Q: A glutamate on a helix of the target, annelid nuclear transport factor 2, meets both a positive charge and an aromatic ring from the starting nanobody. Here are the two chains, each numbered sequentially rather than by an antibody scheme.

Target: MNPTKPAWELLGEEFVKTYYTTFEHHRDQLIALYSPDAMFTFEEHKAQGQAAIKEILTKLRFGSIQHVVTKVDCQPTSDSGIIVLVTGRLKADNDHPHGFSQTFFIKPCNNSYFICHDIFRLSIHDM

Starting nanobody: QVQLVETGGGLVQAGGSLRLSCAASGSTFSGLNMGWFRQAPGKEREFVATISGRFNVIYYADSVKGRFTISRDNGKNMVYLQMHSLKPEDTAIYYCAASRRFPPYSSSDFDYWGQGTQVTVSS

Folding the sequences together gives this model.
């Protein structure tokens, strides 16, 4: 653990690495990061609960994806949660890279952290 | 420092099952990423499974997916590897490993290692 960073910042950074590694290479495990009642926004698609979120995630159509995280901003909440804002770029298959932002709210439960809120938006003009 | 001790190895016939246990000593177990590796005679040590310490993700090697299950009990500082449908190719020394960093699945990502337990699968 780096003693110059708060614990909640280190945890948020580890979460981001875990999330995108899972998204890129272990997609079948991605839903395990979400709490049972998680709220999810992925562009114009909205869902609540693991079954509905999994439906959206399984419909994403690309053979490969790479995320390049530019910045991770973390803030602790009064209820032991962590707000995590990710900004970066992503490239699906051979498409042109796109900017994105993604906001997570993660909370502890039984010594593990789970996503309670997830908002993903591409940073493009007509989205 | 973290010390890891594996138990549960032994001789089993093909198609059988074994459960390996790894006892960890250390008060920071809940944040530790844990894994199992194995090394067959004359081969390099290879990744088997990893379980995150802080998040609910599990990674498996393709060769064991569907047959092996990794789990942990943070209250007892234990990690388990439940093995089913064992094959002669699963014969190896199985090592428990731990890392404080991003959930890894390469042996170079792990900082702490047990002494290993032998699993032998006869045909």
């Amino acid at each position: 653990m780096n003693p110059t960073k708060p614990a909640w910042e280190l945890l948020g950074e580890e979460f981001v690495k875990t999330y995108y590694t899972t998204f890129e290479h272990h997609r079948d495990q991605l839903i395990a990061l979400y709490s049972p009642d998680a709220m999810f926004t992925f562009e114009e698609h909205k869902a609540q609960g693991q079954a509905a979120i999994k439906e959206i995630l399984t419909k994403l159509r690309f053979g490969s994806i790479q995320h390049v995280v530019t910045k991770v901003d973390c803030q602790p909440t009064s209820d032991s949660g962590i707000i995590v804002l990710v900004t970066g770029r992503l490239k699906a298959d051979n498409d042109h890279p796109h900017g994105f932002s993604q906001t997570f709210f993660i909370k502890p439960c039984n010594n593990s952290y789970f996503i309670c809120h997830d908002i993903f938006r591409l940073s493009i003009h007509d989205m | 420092q973290v010390q890891l001790v594996e138990t549960g190895g032994g001789l089993v016939q093909a198609g059988g099952s074994l459960r390996l246990s790894c006892a960890a000593s250390g008060s920071t177990f809940s944040g530790l990423n844990m894994g199992w590796f194995r090394q067959a005679p004359g081969k390099e040590r290879e990744f088997v499974a990893t379980i995150s310490g802080r998040f609910n993700v599990i990674y498996y090697a393709d060769s064991v997916k569907g047959r092996f299950t990794i789990s942990r009990d943070n209250g007892k500082n234990m990690v388990y590897l439940q093995m089913h449908s064992l094959k002669p190719e699963d014969t190896a020394i199985y090592y428990c490993a731990a890392s404080r960093r991003f959930p890894p699945y390469s042996s170079s990502d792990f900082d702490y290692w047990g002494q290993g337990t032998q699993v032998t699968v006869s045909s």

How do they meet?

A: All structures and binding effects here are computed estimates that experiments would need to confirm. That glutamate, Glu14, forms a salt bridge with the binder's Arg54. Beside it in CDR2, Phe55 lies against the target's Leu11, Glu14, Phe15, Thr18 and Tyr113.

Q: In CDR2, Asn56 rests on the target's Phe114, Ile58 makes a backbone hydrogen bond to Gln29, and Tyr59 contacts Thr21 and His26 while hydrogen-bonding to Thr22. What does Asn56Tyr/Ile58Glu/Tyr59Asn do?

A: It comes out far behind the start in the prediction, with no reliable pose. No single replacement can be blamed.

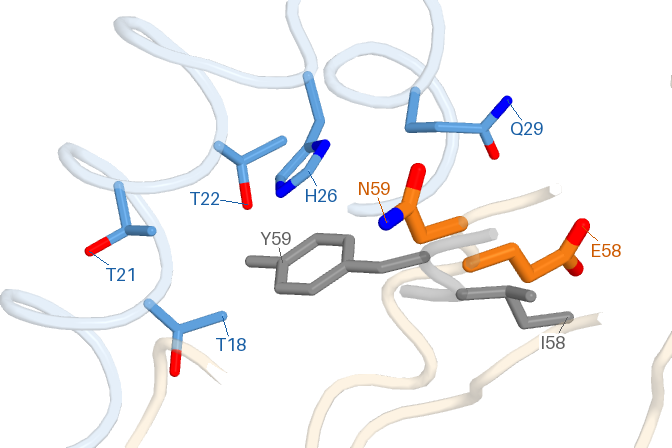
Tyr59Asn and Ile58Glu near the target's Thr22, His26 and Gln29, with old side chains gray, new ones orange and target residues blue. Dashes in these pictures mark polar contacts in a single prediction; the discussion ignores those that don't recur across predictions.

Q: Val57Phe/Ile58Val/Phe102Met also alters Ile58, plus Val57, which touches the target's Leu33, and CDR3's Phe102, which touches Lys17 and Thr18. How does it fare?

A: The prediction puts it far behind, again without a settled pose. Crowding at position 57 is possible, but this variant cannot isolate it.

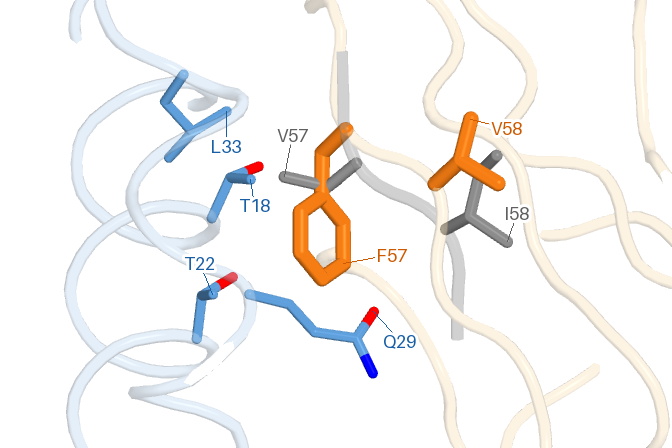
Val57Phe and Ile58Val near the target's Thr18, Thr22, Gln29 and Leu33.

Q: CDR3's Tyr105 only grazes the target's His26. What about Tyr105Trp?

A: It comes out behind. The larger ring reaches the target's Thr21, His25 and His26, so the contacts leave the loss unexplained.

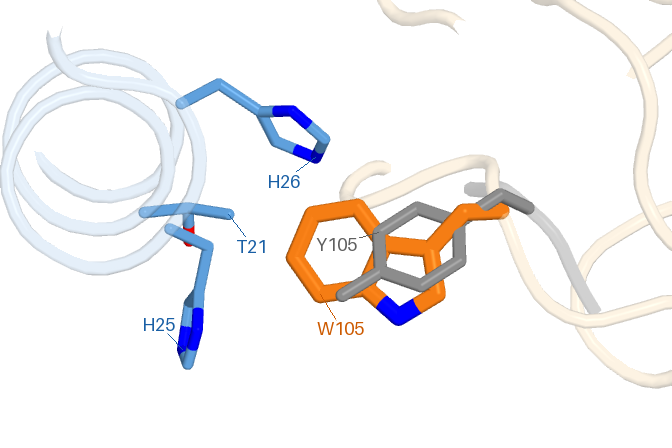
Tyr105Trp beside the target's Thr21, His25 and His26.

Q: And Tyr59Ser alone, at the ring that meets the target's Thr21, Thr22 and His26?

A: Far behind in the prediction, with no dependable pose. Serine keeps a hydroxyl but is probably too short to replace the ring's packing.

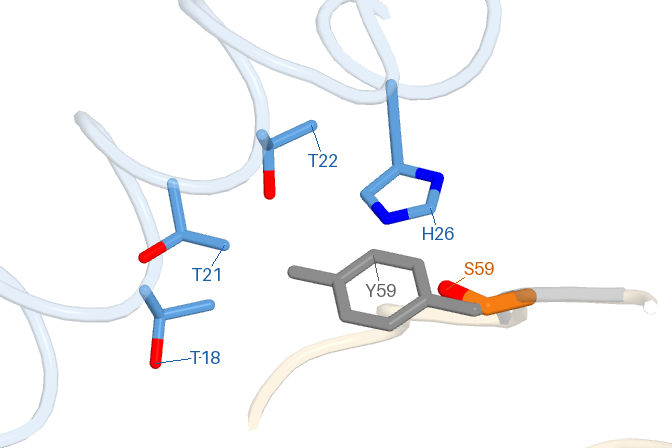
Tyr59Ser, laid onto the earlier design's pose, near the target's Thr21, Thr22 and His26.

Q: Pro103 in CDR3 brushes the target's Glu14 and Thr18. What comes of Pro103Ala?

A: This variant comes out ahead and becomes the incumbent, the design to beat. Alanine makes no lasting target contact; a small residue without proline's rigidity may let the loop settle better.

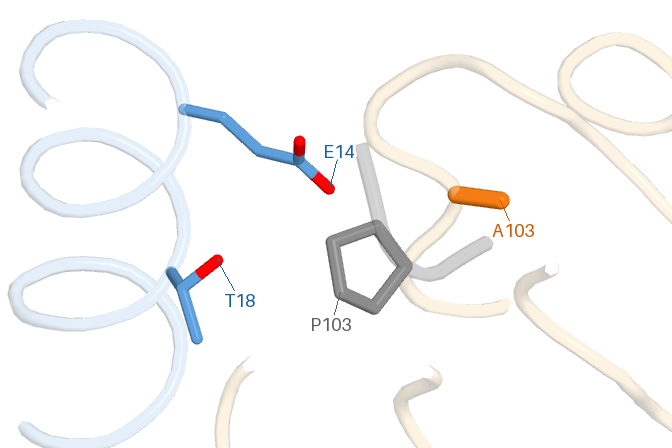
Pro103Ala near the target's Glu14 and Thr18.

Q: Tyr59 now touches the target's Thr21, Thr22 and His26, hydrogen-bonding to Thr22 and the Thr18 backbone. How does Tyr59Ser do here?

A: It falls far behind the incumbent, and the pose is again uncertain. The same result on two backgrounds suggests the ring is an anchor.

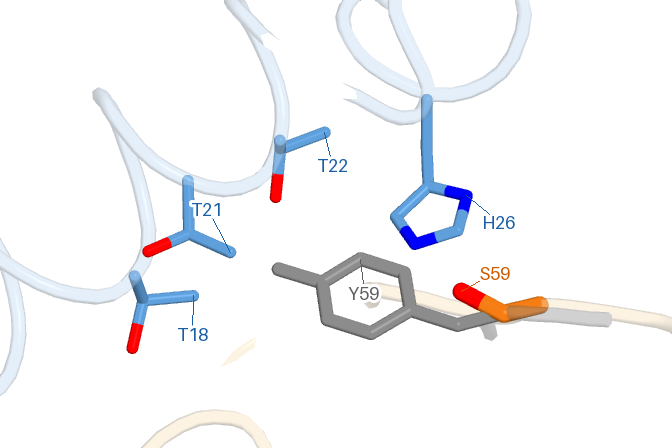
Tyr59Ser beside the target's Thr18, Thr21, Thr22 and His26.

Q: What about Ile58Ala, where the binder's backbone bonds to the target's Gln29?

A: It comes out ahead in the prediction and is carried forward. Alanine hardly meets Gln29, but the binder's Tyr105 gains packing on Thr21 and a hydrogen bond to His26. Trimming the side chain may let neighbouring loops seat differently.

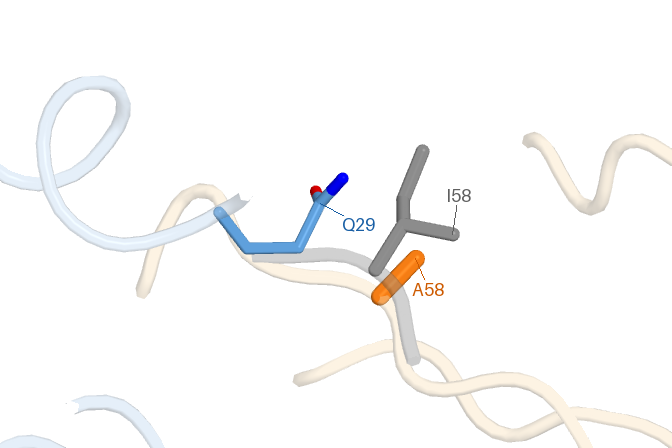
Ile58Ala beside the target's Gln29.

Q: Ser30, in CDR1, has no regular contact with the target. What does Ser30Thr change?

A: The prediction has it about level, so the incumbent stays. Threonine reaches the target's Asn111, apparently too peripheral a contact to matter.

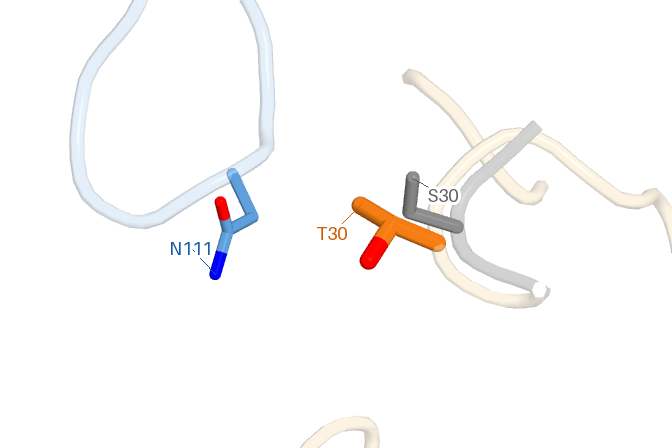
Ser30Thr beside the target's Asn111.

Q: Arg54 now lies against the target's Leu11 and shares a backbone hydrogen bond with Tyr113, without its initial salt bridge. And Arg54Asn?

A: Asparagine comes out ahead and joins the incumbent. It keeps both contacts and adds a hydrogen bond to Glu14, although the binder's Tyr59 loses its packing on Thr22. A short amide probably meets this carboxylate more readily than a long, flexible arginine.

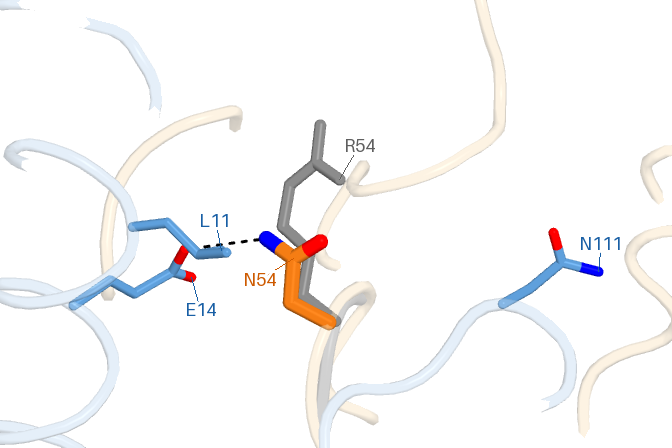
Arg54Asn near the target's Leu11, Glu14 and Asn111.

Q: CDR1's Asn33 also hydrogen-bonds to the target's Glu14. How does Asn33Glu fare?

A: It ends up behind in the prediction. Two negative charges now sit close together, and likely repel. The binder's Asn56 also loses its contacts with the target's Ala32, while Tyr59 regains packing on Thr22.

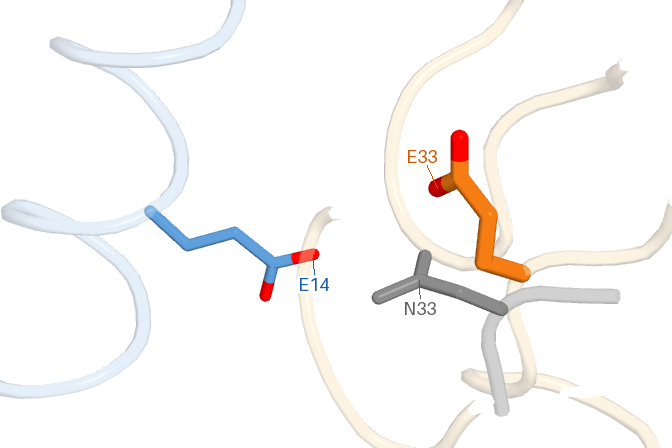
Asn33Glu beside the target's Glu14.

Q: Val57 sits against the target's Leu33. What happens with Val57Tyr?

A: The variant comes out far behind, with no trustworthy pose. Together with the earlier phenylalanine variant, this suggests too little room for an aromatic ring.

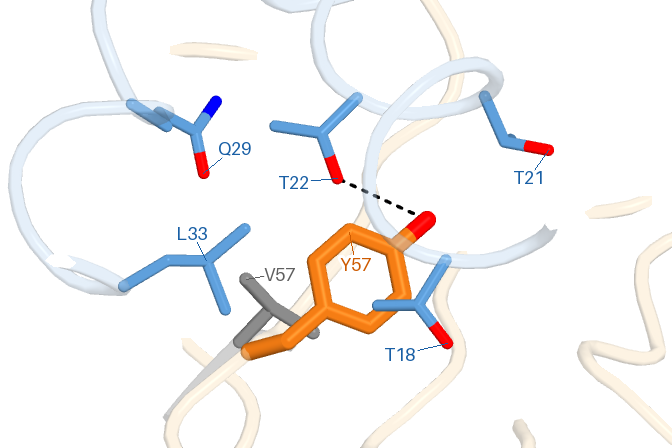
Val57Tyr near the target's Thr22, Gln29 and Leu33.

Q: Asn56 touches the target's Ala32 and Phe114 and bonds to the Ala32 backbone. Tyr59 retains Thr21, His26 and its Thr22 bond, while CDR3's Ser106 has no stable contact. What of Asn56Pro/Tyr59Trp/Ser106Arg?

A: The trio comes out ahead, making a new incumbent. Pro56 nestles against the target's Leu33, Ser112 and Phe114. Trp59 covers Thr21, Thr22 and His26 and still bonds to Thr22, while Arg106 makes no lasting contact.

CDR3 rearranges too: Phe102 trades the target's Thr18 and Thr21 for Glu13 and Glu14, Ala103 reaches Lys17, and Tyr105 loses its His26 bond. Better nonpolar packing in CDR2 is a plausible reason, but no one replacement can take the credit.

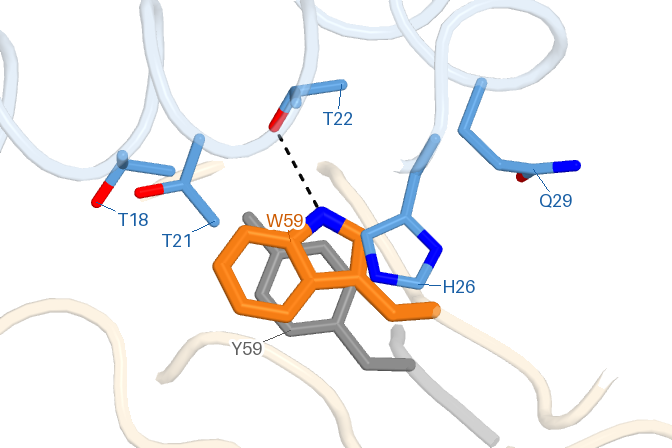
Tyr59Trp beside the target's Thr21, Thr22 and His26.

Q: With Trp59 spanning the target's Thr21, Thr22 and His26, what does Trp59Ser do?

A: The prediction leaves it far behind. Serine keeps only His26. The binder's Ala103 picks up Thr18 and Thr21, and Tyr105 picks up His25, but these apparently cannot replace the ring and its hydrogen bond.

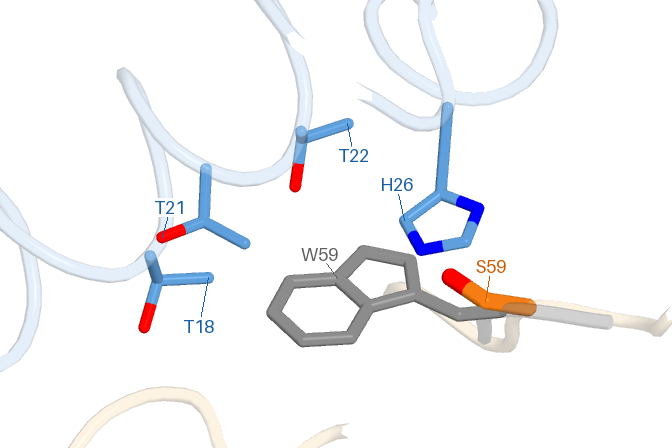
Trp59Ser near the target's Thr21, Thr22 and His26.

Q: Ala103 rests on the target's Lys17. And Ala103Gln?

A: Glutamine comes out far behind. It touches and hydrogen-bonds to the target's Thr21, and Phe102 regains Thr18, but CDR2 loses packing: Pro56 on Ser112, Val57 on Gln29 and Trp59 on Thr22. The longer side chain may push the binder out of position.

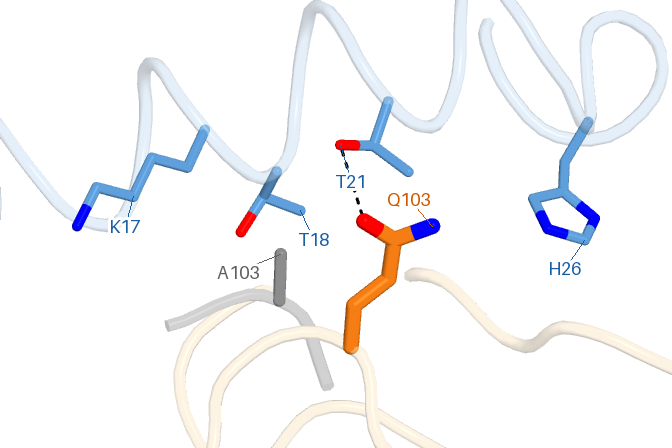
Ala103Gln near the target's Lys17, Thr18 and Thr21.

Q: Asn54 engages the target's Leu11, Glu14 and Tyr113; Pro56 meets Leu33, Ser112 and Phe114; Phe102 meets Glu13, Glu14 and Lys17. How does Asn54Arg/Pro56Asn/Phe102Pro compare?

A: It comes out behind the incumbent. Arg54 lacks the Glu14 bond, Asn56 just skims Ser112, and Pro102 keeps only Glu14, while Trp59 shifts its packing from Thr22 to Thr18. Contacts thin at all three replaced positions, so the loss may be shared.

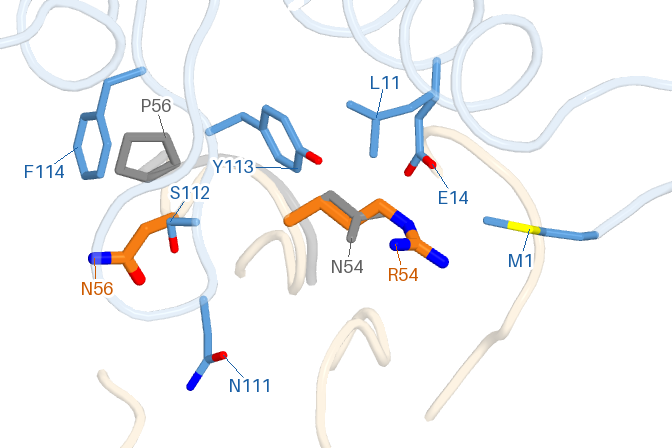
Asn54Arg and Pro56Asn near the target's Leu11, Glu14, Ser112, Tyr113 and Phe114.

Q: Which design is best overall?

A: The one carrying Arg54Asn/Asn56Pro/Ile58Ala/Tyr59Trp/Pro103Ala/Ser106Arg. It comes out far ahead of the start in the prediction, with a confidently modelled interface.

Its sequence: QVQLVETGGGLVQAGGSLRLSCAASGSTFSGLNMGWFRQAPGKEREFVATISGNFPVAWYADSVKGRFTISRDNGKNMVYLQMHSLKPEDTAIYYCAASRRFAPYRSSDFDYWGQGTQVTVSS

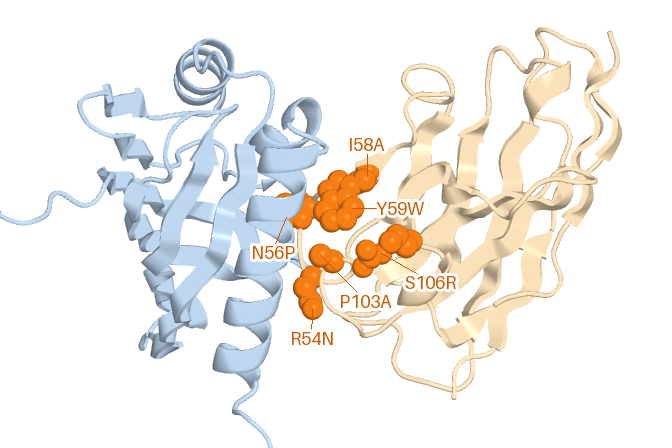
The whole final complex, target pale blue and binder pale orange, with side chains that differ from the start as orange spheres.

Q: What does this target want from a binder?

A: The predictions favor an interface carried by CDR2, with a large, hydrogen-bonding aromatic at binder position 59 against the target's Thr21, Thr22 and His26. They favor neutral amides at binder positions 33 and 54 facing Glu14, and small side chains at 57, 58 and 103.

The best design also has Phe55 over the target's Leu11, Phe15 and Tyr113, Pro56 against Leu33 and Phe114, Phe102 along Glu13, Glu14 and Lys17, and framework Lys65 paired with Asp28, though none is tested alone.

The predictions disfavor serine at binder position 59, an aromatic at 57, an acid at 33, glutamine at 103 and tryptophan at 105. Extra contacts seem to offer little when they unsettle CDR2.